# Mutating a minibinder against a phage LZ1 protein

The target is the uncharacterized 8.8 kDa protein in the frd-Gp32 intergenic region of Enterobacteria phage LZ1.

Target sequence: MAKVDIDIVDFEYIEEIIRNRYPELSITSVQDSKFWSIQIVVEGPLEDLTRFMANEYCDGMDSEDAEFYMGLIEQ

Starting binder sequence: MNRLERALRRALGEDADLSVRELSPGVYDVTINGVRFEFIVDKKDEEAHESSLRRLLNVIAANYPPGILYEAKIELAKFIGMVLRQQ

Computed backbone of the complex, before any changes:
Amino acid sequence: MAKVDIDIVDFEYIEEIIRNRYPELSITSVQDSKFWSIQIVVEGPLEDLTRFMANEYCDGMDSEDAEFYMGLIEQ
Amino acid sequence: MNRLERALRRALGEDADLSVRELSPGVYDVTINGVRFEFIVDKKDEEAHESSLRRLLNVIAANYPPGILYEAKIELAKFIGMVLRQQ
């Protein structure tokens, strides 16, 4: 089991993606940031979490930037 | 090219009239379509961060459609989260 703590904007959109495409993942923490974003923790199997981060969160990023965000995954 | 400029170009487009210069850690000199201003990410100066972020979003909103502003907010949330983790 792995987890990631990330910043998002549209909670309902992310929740829908996880429910529909990554059913083995769950959102285990939701907190408003001091800024305009939302901080969430997503937990589940490493393989599923890796796919979620690579395909949804890091979509469109250069490899250097994507590597940083992929490194946020904790086992 | 610095990470803020890459983040903004992912939302605004590769060909956007945009330049970003990092003046010091967490302090950016930003020019968008000829409009120049500072953007600040600093967990110890929340007022400066919030004020400069509002200005950045307002300049984007004035020059780009709502869908692009939405994409910019997403990329900025990721960027700001990263910078704050490193402070």
């Amino acid at each position: 089991m792995a987890k990631v703590d990330i910043d998002i904007v549209d909670f309902e959109y992310i929740e829908e993606i996880i429910r529909n495409r990554y059913p083995e993942l769950s959102i285990t923490s939701v907190q408003d940031s001091k800024f305009w974003s939302i901080q969430i923790v997503v937990e589940g199997p490493l393989e599923d979490l890796t796919r979620f981060m690579a395909n949804e969160y890091c979509d469109g990023m250069d490899s250097e930037d994507a590597e940083f965000y992929m490194g946020l995954i904790e086992q | 090219m610095n990470r803020l400029e890459r983040a903004l170009r992912r939302a605004l487009g590769e060909d956007a009239d945009l330049s970003v210069r990092e003046l010091s850690p967490g302090v950016y000199d930003v020019t968008i379509n000829g409009v120049r201003f500072e953007f600040i990410v600093d967990k110890k100066d929340e007022e400066a961060h919030e004020s400069s972020l509002r200005r950045l979003l307002n300049v984007i909103a004035a020059n780009y459609p709502p869908g692009i502003l939405y994409e910019a907010k997403i990329e900025l949330a990721k960027f700001i989260g990263m910078v704050l983790r490193q402070q």

All structures and binding effects described here are computed predictions, not laboratory measurements.

Round 1. In the binder, we change methionine 1 to proline and leucine 57 to phenylalanine. Predicted affinity rises, and this design becomes the reference for comparison and further mutation. Leu57, on helix 2, only grazes target Trp36, whereas Phe57 packs against it. Position 1 makes no lasting contact, so the larger aromatic surface is the likelier cause, though the mutations are not tested separately.

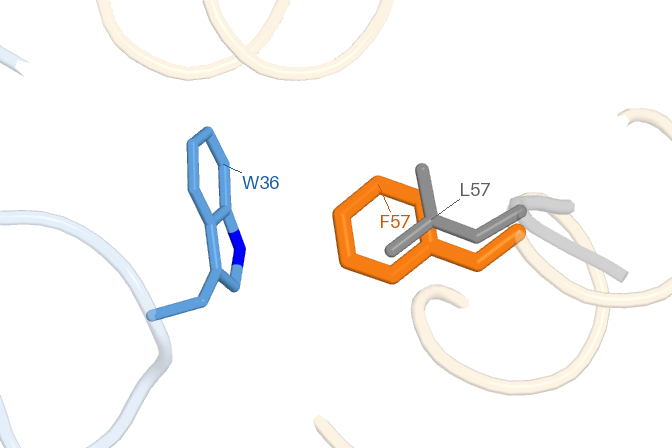
Leucine 57 to phenylalanine beside target Trp36, with the old side chain gray, the new one orange and the target blue. Here and below, any dashes link polar atoms that lie close in one sampled model; a bond that most other predictions lack is treated as absent in the text.

Round 2. Arginine 10 to isoleucine and histidine 49 to tryptophan give a poorer predicted binder, which is dropped. Trp49 lies against target Phe35, as histidine did. On helix 1, Ile10 keeps target Met61 and adds Gly60, but cannot replace arginine's salt bridge to Asp65. Binder Arg6 and Arg85 also lose salt bridges, suggesting that weaker charge pairing is responsible.

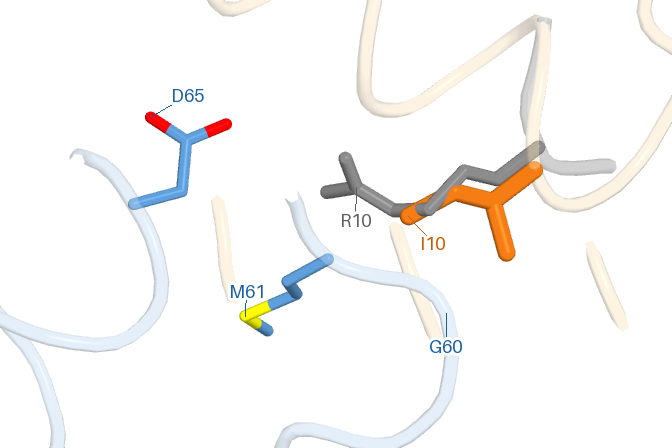
Arginine 10 to isoleucine, with target Gly60, Met61 and Asp65.

Round 3. Histidine 49 to tyrosine, leucine 53 to valine and lysine 73 to methionine leave predicted affinity about level, so the reference stays. Val53 adds target Phe35 to the existing Trp36 contact, and Met73 gains a backbone hydrogen bond to that tryptophan. These gains may be offset as Tyr49 leaves target Phe35 and salt bridges to target Lys34 and Asp7 disappear.

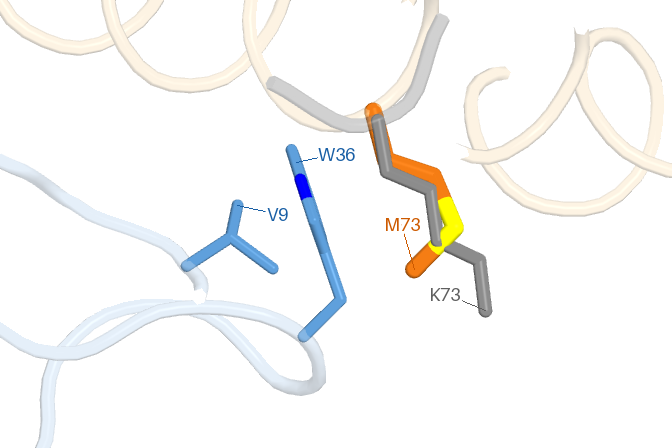
Lysine 73 to methionine, with target Val9 and Trp36.

Round 4. We combine leucine 23 to isoleucine, aspartate 42 to serine, leucine 53 to glutamine and arginine 55 to glutamate. The set is predicted to be tolerated, without gain, and is not kept. Of these positions, only 53 steadily touches the target, and glutamine still rests on its Trp36, presumably through the nonpolar part of the side chain.

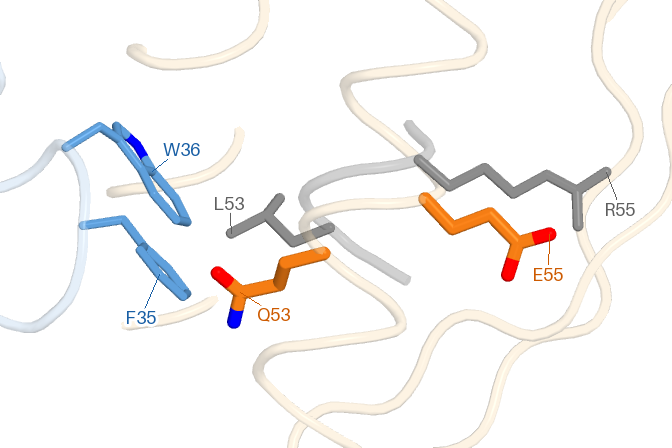
Leucine 53 to glutamine and arginine 55 to glutamate, with target Phe35 and Trp36.

Round 5. Arginine 3 to tyrosine, alanine 77 to histidine and phenylalanine 79 to tryptophan are together predicted to be severely damaging. The binder cannot be placed reliably, so there are no new contacts to interpret. In the retained reference, Arg3 pairs with target Asp65 and Ala77 sits against target Trp36, making lost charge and crowding plausible causes.

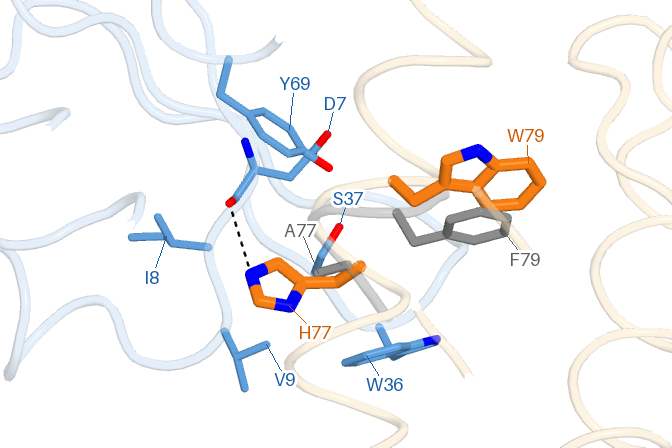
Alanine 77 to histidine and phenylalanine 79 to tryptophan, with target Asp7, Trp36 and Tyr69.

Round 6. With serine 19 to glutamate, histidine 49 to leucine and isoleucine 74 to valine, predicted affinity falls and the reference holds. Glu19 is off the interface, Val74 preserves the contact with target Val9, and Leu49 reaches target Trp36 as well as Phe35. However, binder Phe57 loses that tryptophan and Glu50 loses the phenylalanine, so the new packing may come at the expense of more useful contacts.

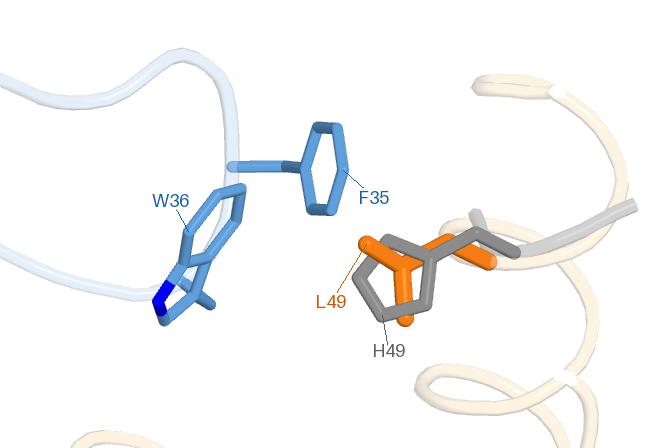
Histidine 49 to leucine, with target Phe35 and Trp36.

Round 7. Asparagine 33 to glutamate is paired with lysine 73 to methionine. Predicted affinity hardly moves, and neither is adopted. Position 33 has no stable target partner. Met73 packs against target Trp36, as lysine did, and again adds the backbone hydrogen bond, while binder Glu46 loses its salt bridge to target Lys34.

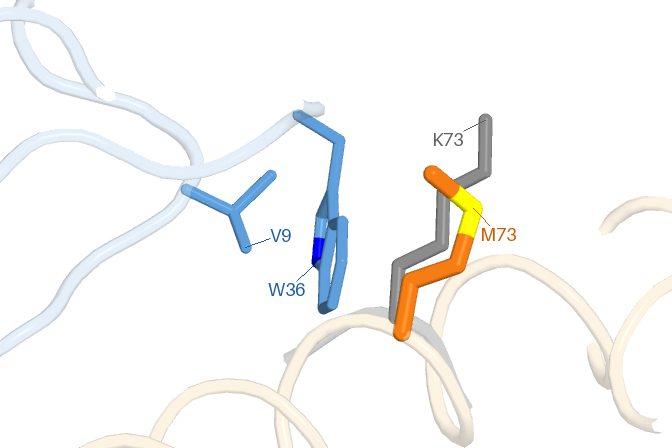
Lysine 73 to methionine beside target Val9 and Trp36.

Round 8. The mutations are serine 24 to glutamate, glycine 26 to asparagine, aspartate 42 to serine and isoleucine 80 to valine. The result is a slightly better predicted binder and becomes the reference. Only position 80, on helix 3, contacts the target, meeting its Trp36 with either side chain. The contacts do not explain this small gain.

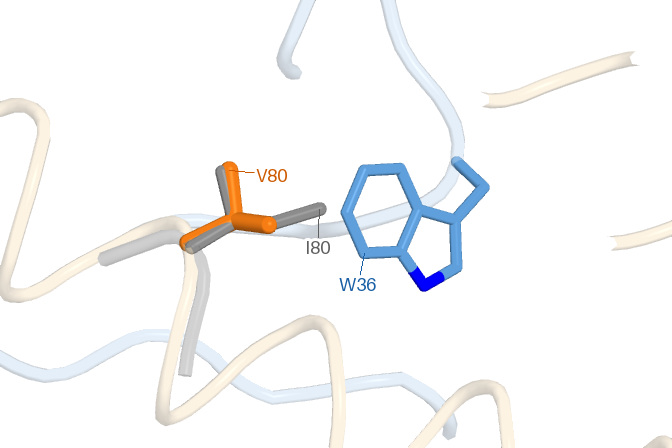
Isoleucine 80 to valine, with target Trp36.

Round 9. Lysine 44 to glutamate accompanies histidine 49 to tyrosine, leucine 53 to valine and lysine 73 to methionine. Predicted affinity falls, and the set is discarded. Val53 again spans target Phe35 and Trp36, but Tyr49 only brushes the tryptophan, position 73 loses its hydrogen bond to it, and Val80 lets go of it. The last three mutations were neutral together in round 3, so either the changed background or Glu44, which makes no stable contact, may matter.

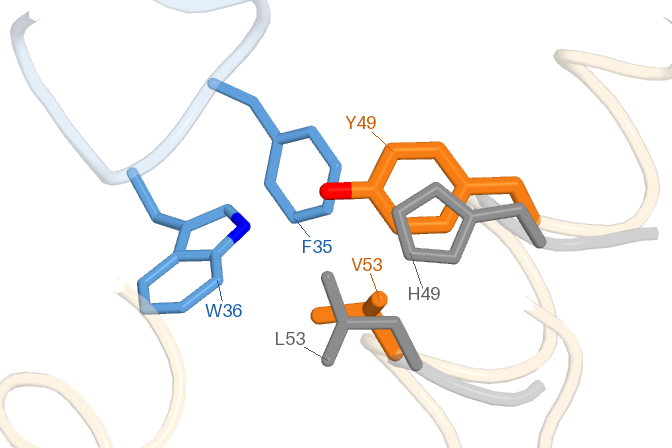
Leucine 53 to valine and histidine 49 to tyrosine, with target Phe35 and Trp36.

Round 10. Helix 3 takes tyrosine 70 to lysine, leucine 76 to isoleucine, alanine 77 to tyrosine and lysine 78 to phenylalanine. Predicted affinity falls sharply, with no trustworthy binding mode, and the reference stands. There, Tyr70 hydrogen-bonds to target Asp10, and Lys78 to the backbone of target Tyr57. Replacing both while putting a ring at position 77 may keep the helix from seating.

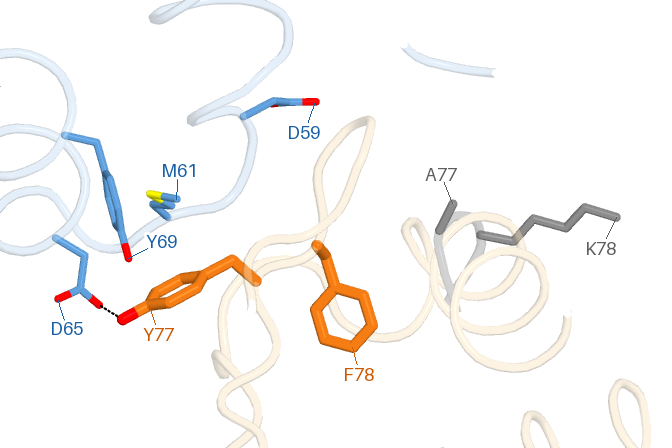
Alanine 77 to tyrosine and lysine 78 to phenylalanine, with the old binder overlaid on the new pose near target Met61, Asp65 and Tyr69.

Round 11. Arginine 10 to tyrosine, histidine 49 to leucine and valine 80 to methionine make a much poorer predicted binder, which is set aside. Leu49 gains target Phe35 and Met80 keeps target Trp36, so suspicion falls on helix 1. Tyr10 touches only target Gly60, giving up Met61 and the Asp65 salt bridge, while binder Arg6 loses its bridge to target Glu64.

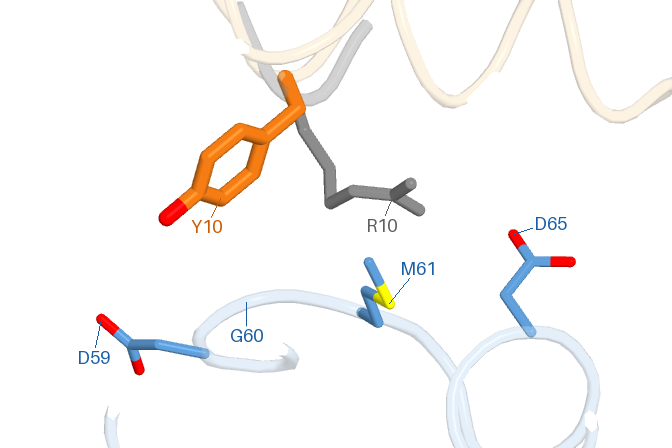
Arginine 10 to tyrosine, with target Asp59, Gly60, Met61 and Asp65.

Round 12. We try phenylalanine 57 to leucine, lysine 73 to methionine, alanine 77 to isoleucine and valine 80 to isoleucine. The combination is predicted to be strongly damaging and is not kept. Leu57 and Met73 still meet target Trp36, and Ile77 adds target Val9 and Ser37. Yet Ile80 disengages and binder Arg3 loses contacts with target Glu64, Asp65 and Phe68, as though bulk at 77 shifts the whole binder.

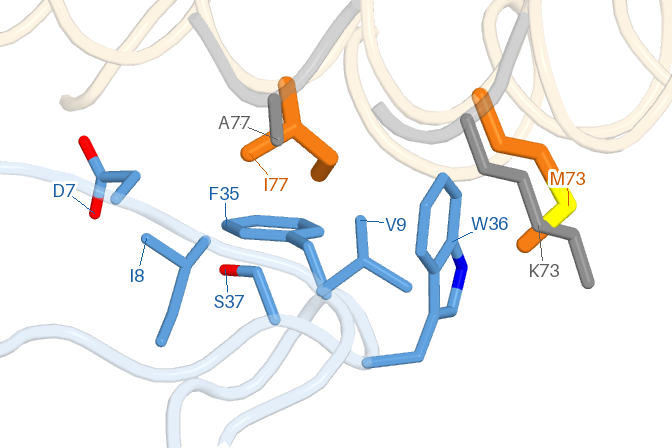
Alanine 77 to isoleucine and lysine 73 to methionine, with target Asp7, Val9, Trp36 and Ser37.

Round 13. After alanine 77 to leucine, lysine 78 to valine and phenylalanine 79 to tyrosine, predicted affinity falls steeply and the reference is unchanged. Leu77 adds target Ile8, but Val78 cannot supply lysine's hydrogen bond to the target Tyr57 backbone. The backbone hydrogen bond to target Tyr69 passes from binder position 79 to 78, which suggests a displaced helix 3.

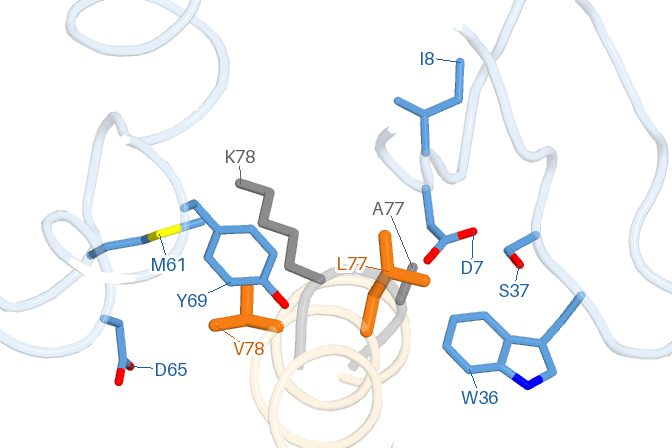
Alanine 77 to leucine and lysine 78 to valine, with target Ile8, Trp36, Met61 and Tyr69.

Round 14. This round brings arginine 10 to lysine, lysine 73 to isoleucine, valine 80 to isoleucine and glutamine 86 to arginine. The design is a far poorer predicted binder and is dropped. Ile73 and Ile80 both touch target Trp36, though the hydrogen bond from 73 goes, and Arg86 keeps target Phe68. Lys10, although still positive, trades the target Asp65 salt bridge for a hydrogen bond to the target Asp59 backbone. Arginine's reach and geometry may therefore matter alongside its charge.

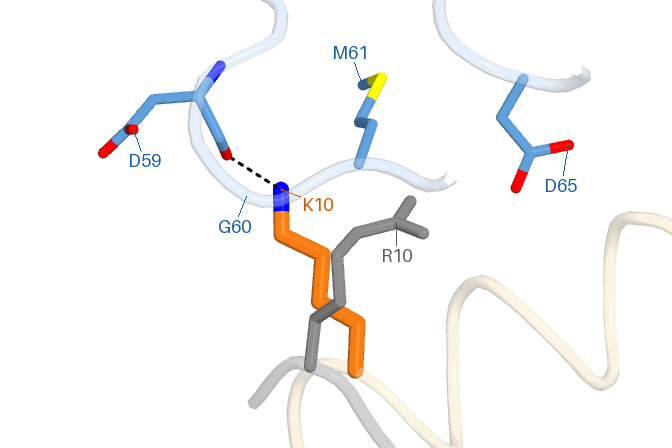
Arginine 10 to lysine, with target Asp59, Gly60, Met61 and Asp65.

Round 15. Leucine 53 to valine and valine 83 to alanine are predicted to be tolerated, but do not displace the reference. Position 83 makes no lasting contact. Val53 keeps target Trp36 and, along with binder Arg54, picks up target Phe35. The loss of salt bridges to target Glu64 and Lys34 may cancel any benefit.

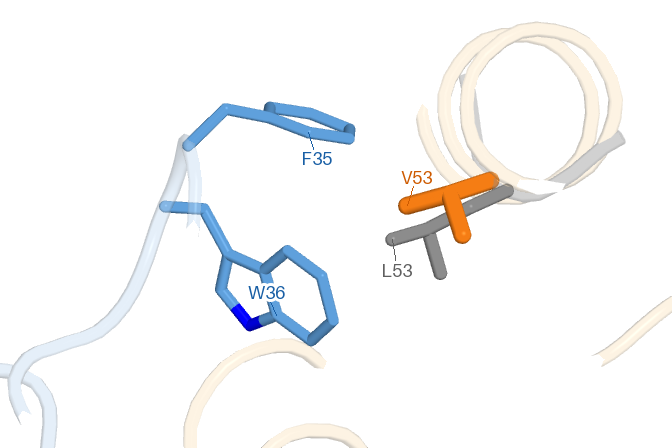
Leucine 53 to valine, with target Phe35 and Trp36.

Round 16. We introduce arginine 6 to tyrosine, arginine 10 to tryptophan, methionine 82 to tryptophan and arginine 85 to phenylalanine. Predicted affinity falls drastically, no dependable pose emerges, and the reference remains. Aromatic rings cannot reproduce the arginines' salt bridges to target Asp5, Asp7, Asp62, Glu64 and Asp65. Trp82 may also fit poorly where flexible methionine lies against target Phe68, Tyr69 and Leu72.

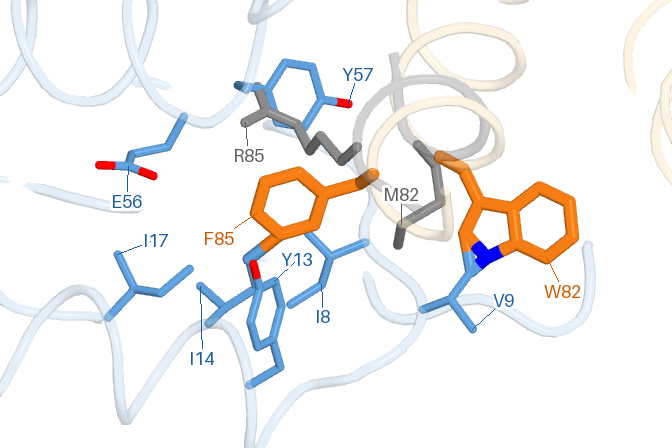
Arginine 85 to phenylalanine and methionine 82 to tryptophan, with the old binder overlaid on the new pose near target Ile8, Tyr13, Ile17 and Tyr57.

Round 17. Glutamate 46 to lysine, leucine 53 to valine and lysine 73 to methionine are together predicted to be advantageous, giving a new reference. Val53 and Arg54 gain target Phe35, Leu76 packs against target Trp36, and Met73 retains both packing and the backbone hydrogen bond there. Lys46 forfeits the salt bridge to target Lys34 and finds no new partner. Fuller coverage of the two rings may help, but Val53 and Met73 brought no gain in earlier combinations, so the credit belongs to the set.

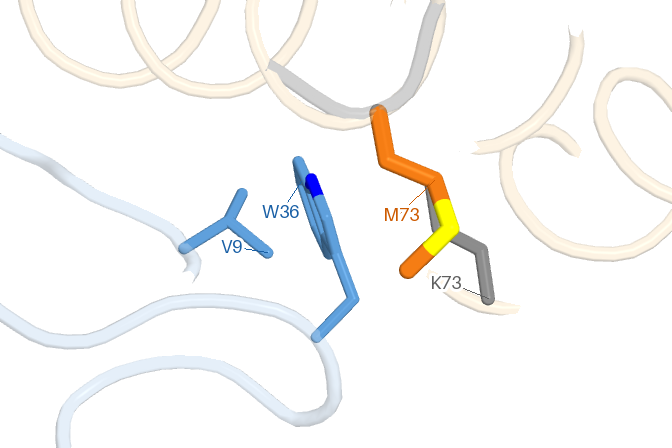
Lysine 73 to methionine, shown with target Val9 and Trp36.

Round 18. Serine 19 to glutamate, isoleucine 32 to leucine and valine 53 to isoleucine leave predicted affinity essentially unchanged and are not adopted. Positions 19 and 32 lie on strands that make no steady contribution to the contacts. Ile53 spans target Phe35 and Trp36 just as valine does, although binder Leu76 slips off the tryptophan.

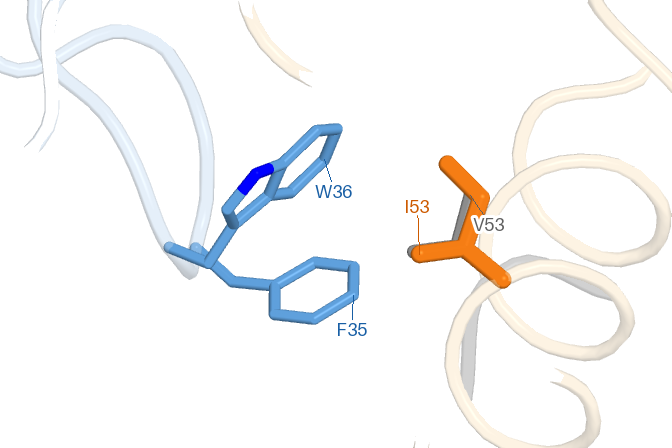
Valine 53 to isoleucine, with target Phe35 and Trp36.

The best design overall is the reference from round 17, a far better predicted binder than the start. It carries Pro1 and Phe57 from round 1; Glu24, Asn26, Ser42 and Val80 from round 8; and Lys46, Val53 and Met73 from round 17.

Final binder sequence: PNRLERALRRALGEDADLSVRELEPNVYDVTINGVRFEFIVSKKDKEAHESSVRRLFNVIAANYPPGILYEAMIELAKFVGMVLRQQ

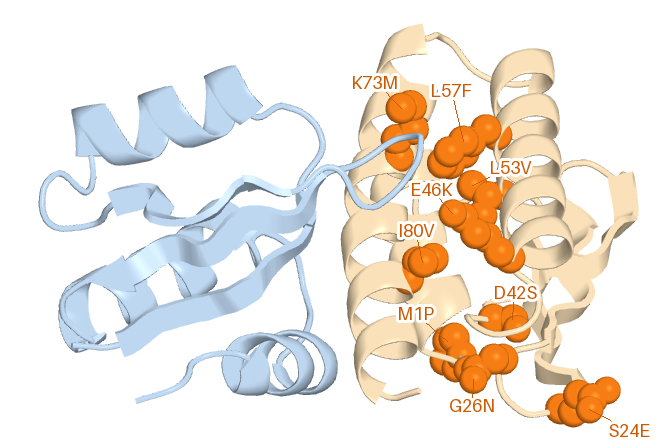
The final complex, with the target pale blue, the binder pale orange and side chains that differ from the start as orange spheres.

The predictions favor a binder that surrounds the target's Phe35 and Trp36 loop with nonpolar side chains: an aromatic ring at 57, a branched residue such as valine or isoleucine at 53, and Met73, Leu76, Ala77 and Val80 along helix 3. Position 77 appears to need a small residue. Every design that enlarges it is a far poorer predicted binder, though each carries other mutations too. On the same helix, Ile74 covers target Val9 and Met82 covers target Phe68, Tyr69 and Leu72, while Tyr70 and Lys78 supply hydrogen bonds to target Asp10 and the target Tyr57 backbone.

Around this packing, the predictions favor arginines at binder positions 3, 6 and 10, facing target Asp62, Glu64 and Asp65, and at 85, facing target Asp5 and Asp7. Predicted affinity falls in every combination that replaces Arg10, even with lysine, whereas the salt bridge to target Lys34 appears dispensable. The changes to avoid are trading these arginines for hydrophobic residues, removing the polar tip of Lys78 and crowding position 77, even when the larger side chain touches more of the target.